The binder, a nanobody, covers a surface made largely of β-strands on a SecDF P1 head subdomain domain-containing protein from Rhodobacterales. Charged, polar and hydrophobic side chains lie close together there, bordered by loops and a helical stretch.

Target sequence: MTIRAALFTLLWSTTALANEAATVLFVSGPSRQLNFAQGDVLELHLSESGGQAEVFVRLGEPARDALADLTRLSVGQVIDIGFCDHIFTSPVVHASIDSGTFVITGTTVQRAEALRALWHGRTGCDELAPEIFELEAR

Starting nanobody: QVKLEESGGGLVQAGGSLRLSCAASGRTSSIFMMGWFRQTPGKERELVAAIFDFDDFIHYADSVKGRFTISRDNAKSTVYLQMNSLKPEDTAVYYCAALEYDSDDWYWGPGTQVTVSS

Folding the sequences together gives this model.
């Protein structure tokens, strides 16, 4: 009649927590990293042309404020944006991103589609073909 | 369901200015983003500027920052691109584009030619 019996009846809750914890996108500044879960990303859209992609992202409120703080402290410095431990792009921050909306440029269609599938919960980082991270956007 | 109509392209000398307009009609309430792309012959289309529906967030390509300004008149469902200090490298067909919420389907205008002579 212990906590161990309660754990088996909470499989539902465990699954929901695991989905919320999964990192979809990270932003890394000089001294800290932000990890955004599926629920932190409200919109994610692709534009595709000739093997290149733009990824349009909108964050929800705790992530939005966190990104604003990180970018404000990082003005004039490089940040890294990526997923599954791989960097999409490393822009210099020219101003804080206060809206929670940004565009990832200079990536491949394959990586952008993998990110969208990850965001939808259709794949995991261990399921992605590693060669998608070796392609170059032109 | 969404129709985009562009205007304002043409021929201009380097250092000059043009203002592009894009009017959206139809089911405009579903639009998440409107923006401008450009394409030179033999090159891939590139994003120039984008404006988002909910927050007036604006994105510019690095090559046009400080020279181009995107703006929106929500009452008219119209987006503008003010292009100043034009360079020959800005010569391209400029396309207005719109993206709906929860969709990967883009709407495109027919394109307008901008030609910058040296």

All structures here are computer models, and their effects on binding are predicted, not measured. Residues are numbered sequentially along each chain, without an antibody numbering scheme.

## Leu99→Thr

In the binder's CDR3, Leu99 rests against target His45. Replacing it with threonine is predicted to strengthen binding, and this candidate becomes the working design. Thr99 keeps the contact and adds a hydrogen bond, which probably suits the polar imidazole better than hydrocarbon alone. Binder Asp104 also trades its salt bridge with target Arg116 for one with Arg122 and engages target His120.

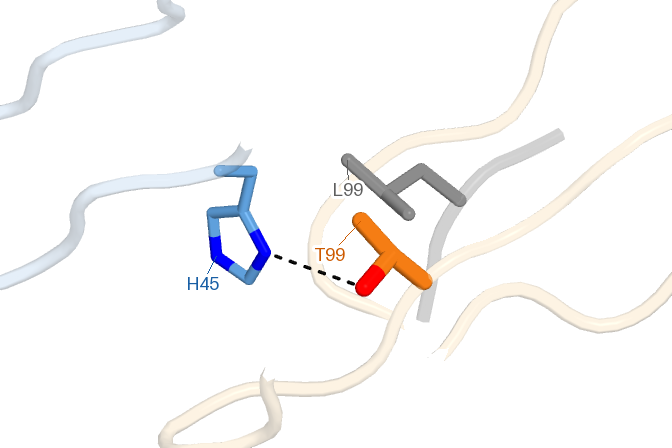
Leu99→Thr beside target His45, with the old side chain gray, the new one orange and the target blue. These views use one predicted model apiece and draw its polar contacts as dashes; only those that persist from model to model count as bonds in the text.

## Phe54→Trp

Phe54, in CDR2, lies against target Arg58. With tryptophan here, predicted binding is essentially unchanged, and the mutation is set aside. The larger ring meets the same arginine and finds no new partner.

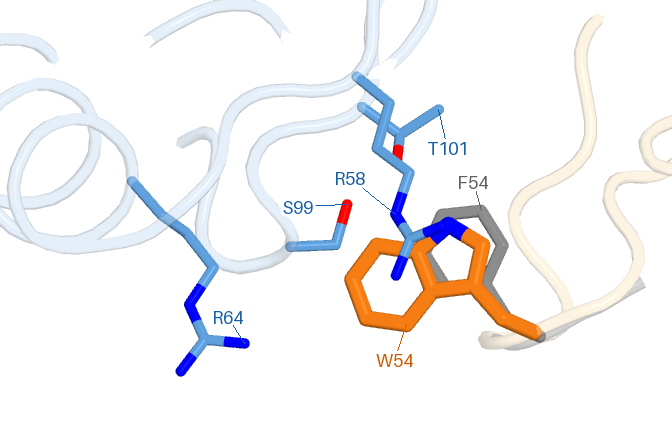
Phe54→Trp with target Arg58, Arg64, Ser99 and Thr101.

## Asp55→Ala

Binder Asp55 touches target Ser99 and hydrogen-bonds to it. Alanine makes little difference to predicted binding and is not adopted. It has no lasting contact with the target, which suggests that the bond to this loop serine is worth little.

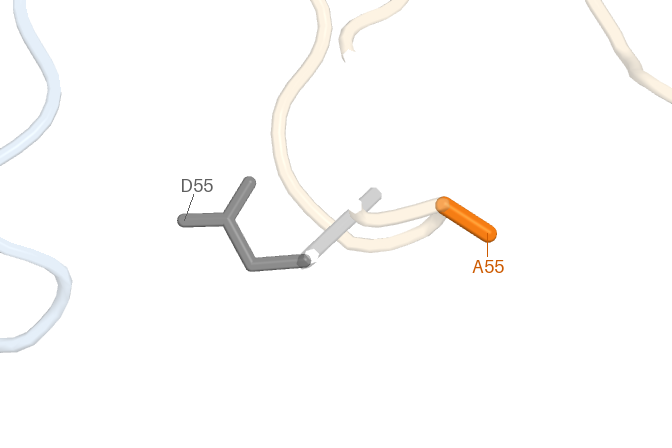
Asp55→Ala, with the earlier binder overlaid on the new pose and no target residue near enough to draw.

## Asp102→Gln

Asp102 of CDR3 makes a backbone hydrogen bond to target Glu43 but brings its own negative charge close to the glutamate's. The mutation is predicted to strengthen binding greatly and joins the working design. Gln102 retains the backbone bond while adding hydrogen bonds to target Glu43 and the main chain of target Leu42. The neutral, longer amide probably both relieves repulsion and supplies a donor that aspartate lacks.

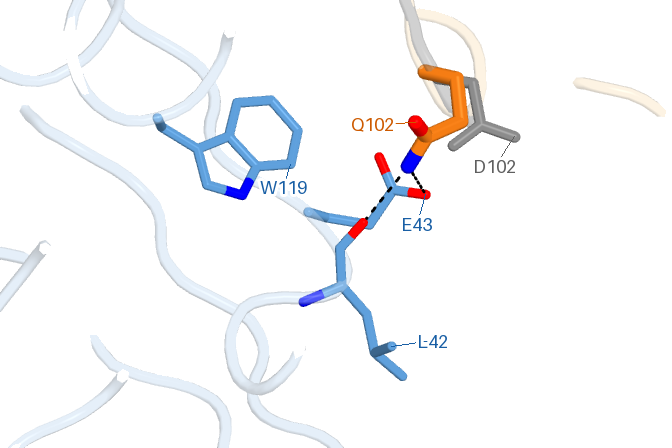
Asp102→Gln with target Leu42, Glu43 and Trp119.

## Asp55→Tyr

In the working design, binder Asp55 now only grazes target Ser99. Tyrosine is predicted to weaken binding, so aspartate stays. Both the new ring and binder Phe54 settle against that serine, while binder Phe57 loses target Val103. A bulky residue here may disturb more useful packing nearby.

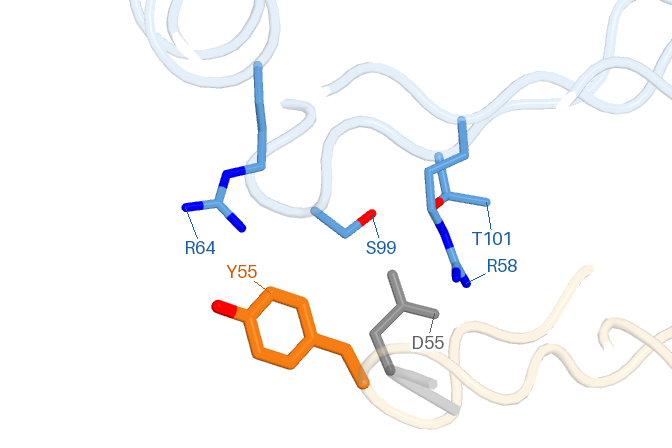
Asp55→Tyr among target Arg58, Arg64, Ser99 and Thr101.

## Phe54→Gly

This candidate removes the binder ring that leans on target Arg58. The prediction is stronger binding, and glycine is carried forward. Gly54 scarcely reaches the arginine, but its neighbours engage it: binder Asp53 through a backbone hydrogen bond, and binder Asp55 through a salt bridge. Asp55 also bonds to target Ser99. Extra room or flexibility may allow a fit that neither phenylalanine nor tryptophan permits.

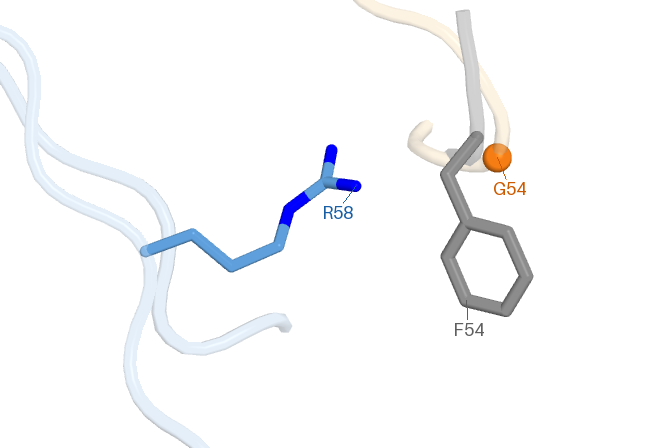
Phe54→Gly beside target Arg58.

## Trp106→Asn

Trp106 of CDR3 covers target Leu46, Ser47 and Phe56 and hydrogen-bonds to the leucine's backbone. Asparagine is predicted to weaken binding sharply, and tryptophan is retained. Asn106 holds no steady contact, and the bond from binder Thr99 to target His45 is among the other losses. The small amide is probably too short to span the gap.

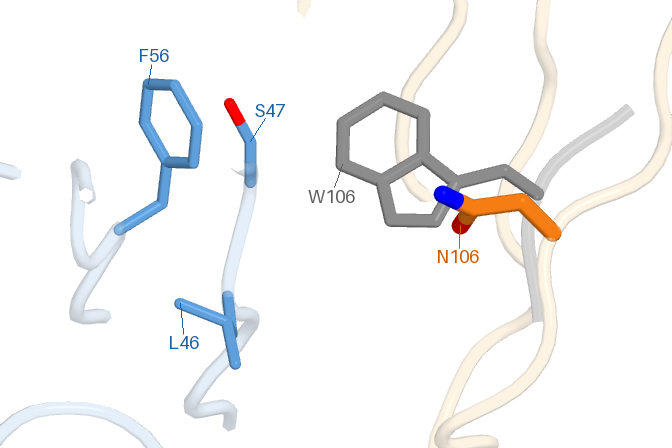
Trp106→Asn with target Leu46, Ser47 and Phe56.

## Phe57→Trp

Binder Phe57 lies along target Thr101, Phe102 and Val103. Enlarging it to tryptophan is predicted to weaken binding, and the candidate is dropped. The indole touches the same residues, while binder Asp55 loses its hydrogen bond to target Ser99. Since that bond appears dispensable, the contacts do not readily explain the result.

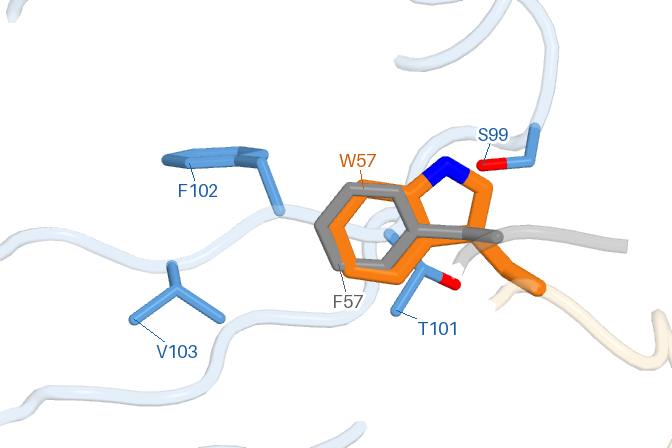
Phe57→Trp with target Ser99, Thr101, Phe102 and Val103.

## Asp53→Val

Binder Asp53 uses its backbone to hydrogen-bond to target Arg58. Predicted binding weakens with valine, so the working design stands. Val53 has no persistent target partner, and contacts shift elsewhere, with binder Trp106 leaving target Phe56. A β-branched side chain may alter the loop shape that presents the backbone to the arginine.

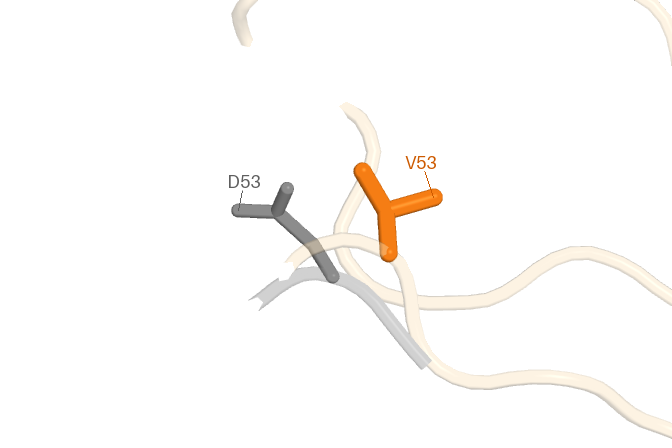
Asp53→Val, with no target residue close enough to show.

## Phe32→Leu

In CDR1, Phe32 sits against target Glu43, His45 and Arg58. Leucine leaves predicted binding about level and is not taken up. It keeps the glutamate and histidine contacts but loses the arginine, so an aliphatic side chain can apparently do much of the ring's work.

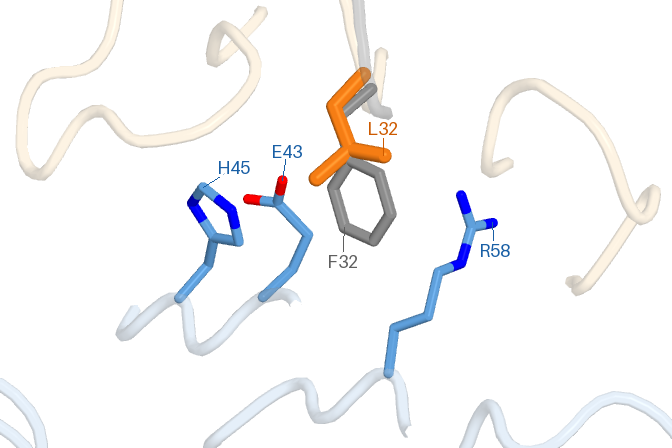
Phe32→Leu with target Glu43, His45 and Arg58.

## Trp106→Tyr

Tyrosine replaces the binder indole that bonds to the backbone of target Leu46 and rests on target Leu46, Ser47 and Phe56. No appreciable change in binding is predicted, and Trp106 remains. Tyr106 gives up that packing yet preserves the hydrogen bond. Set beside asparagine, this suggests that the position needs a large ring able to carry a donor to the target's main chain.

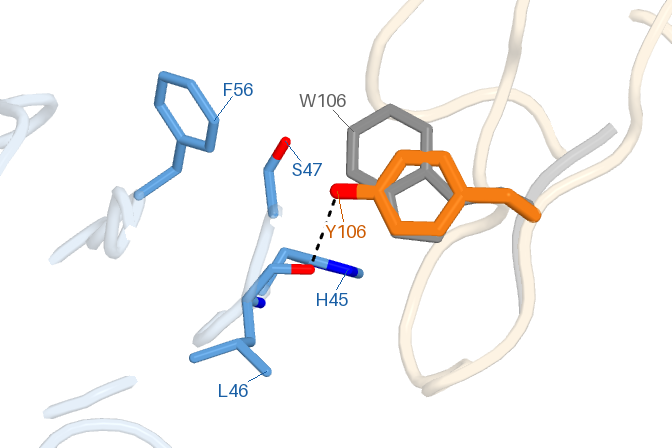
Trp106→Tyr with target His45, Leu46, Ser47 and Phe56.

## Phe32→Gln

Here a polar amide replaces the binder ring lying across target Glu43, His45 and Arg58. The mutation is predicted to weaken binding severely and is discarded. The modelled complex is too uncertain for its contacts to be read. Given that leucine is tolerated, loss of hydrophobic character is a plausible but tentative explanation.

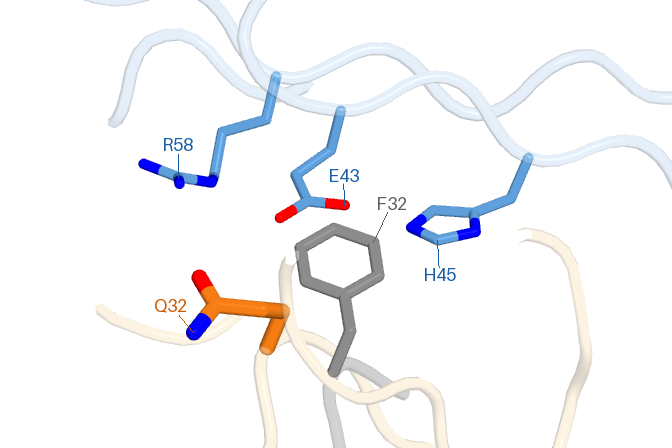
Phe32→Gln with target Glu43, His45 and Arg58.

## Phe52→Val

Phe52 of CDR2 contacts target Phe56 and Thr101. Valine is predicted to strengthen binding and enters the working design. Val52 keeps only the threonine contact, while binder Ala50 and Phe57 now meet target Phe56 and binder Trp106 leaves it. The smaller side chain may let CDR2 close more snugly around the target's ring.

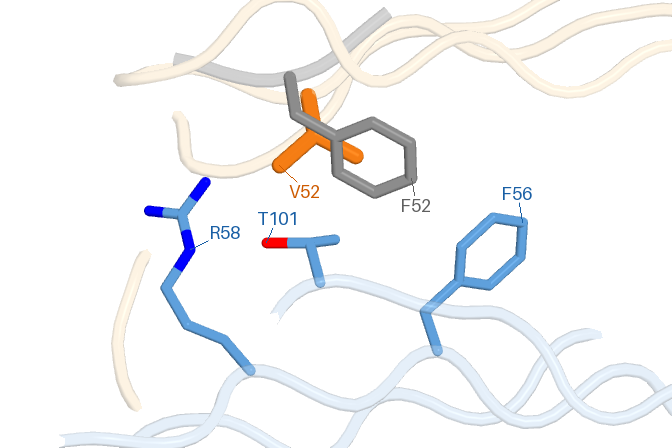
Phe52→Val with target Phe56, Arg58 and Thr101.

## Glu100→Asp

Glu100 of CDR3 makes only glancing contact with target His45. Shortening it to aspartate is predicted to weaken binding, so glutamate is kept. Asp100 has the same charge and the same marginal contact, leaving the difference unexplained.

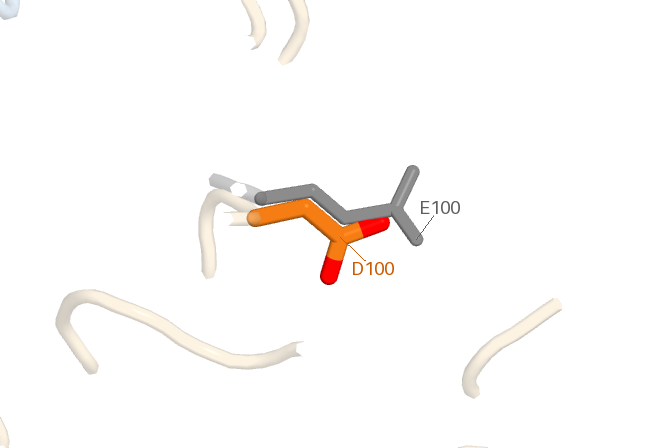
Glu100→Asp, with no target residue within drawing distance.

## Asp55→Thr

Binder Asp55 now forms a salt bridge with target Arg58 and hydrogen bonds to target Ser99 and Thr101. Predicted binding holds steady with threonine, and the working design is unchanged. Thr55 simply rests against the serine. The aspartate's polar bonds may do little more than repay the cost of shedding water.

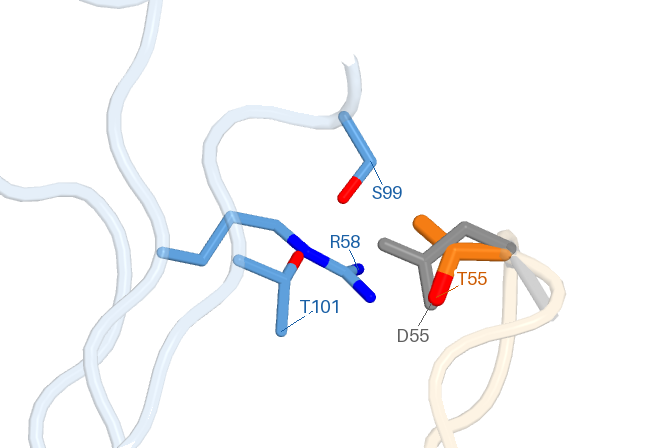
Asp55→Thr with target Arg58, Ser99 and Thr101.

## What the predictions favor

The best design carries Phe52→Val/Phe54→Gly/Leu99→Thr/Asp102→Gln. Its interface is modelled with confidence, and it is predicted to bind far more strongly than the starting nanobody.

Final sequence: QVKLEESGGGLVQAGGSLRLSCAASGRTSSIFMMGWFRQTPGKERELVAAIVDGDDFIHYADSVKGRFTISRDNAKSTVYLQMNSLKPEDTAVYYCAATEYQSDDWYWGPGTQVTVSS

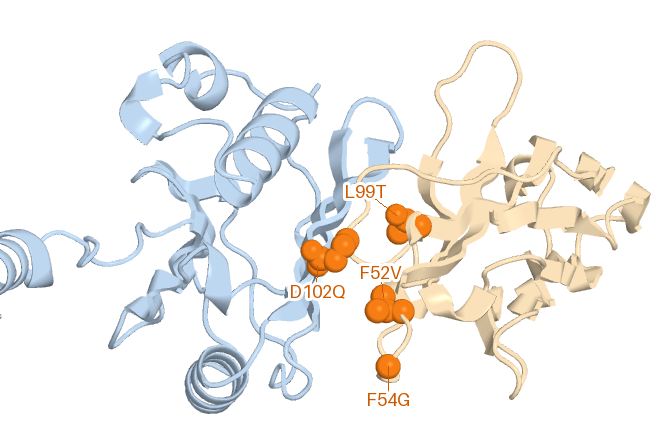
The whole final complex, with the target pale blue, the binder pale orange and the mutated side chains as orange spheres.

Along the target strand from Leu42 to Ser47, the predictions favor neutral hydrogen-bonding groups from CDR3: threonine at binder position 99 for target His45, glutamine at 102 for target Leu42 and Glu43, and tryptophan or tyrosine at 106 for the backbone of target Leu46. Binder position 32 fares best with a hydrophobic residue, either phenylalanine or leucine.

Around target Phe56 and Arg58, they favor a compact CDR2, with valine at 52, aspartate at 53, glycine at 54 and phenylalanine at 57. Binder position 55 tolerates small side chains, charged or not.

In the binder, the predictions argue against a negative charge at 102, a polar amide at 32 or 106, added bulk at 55 or 57, valine at 53 and a shorter acid at 100.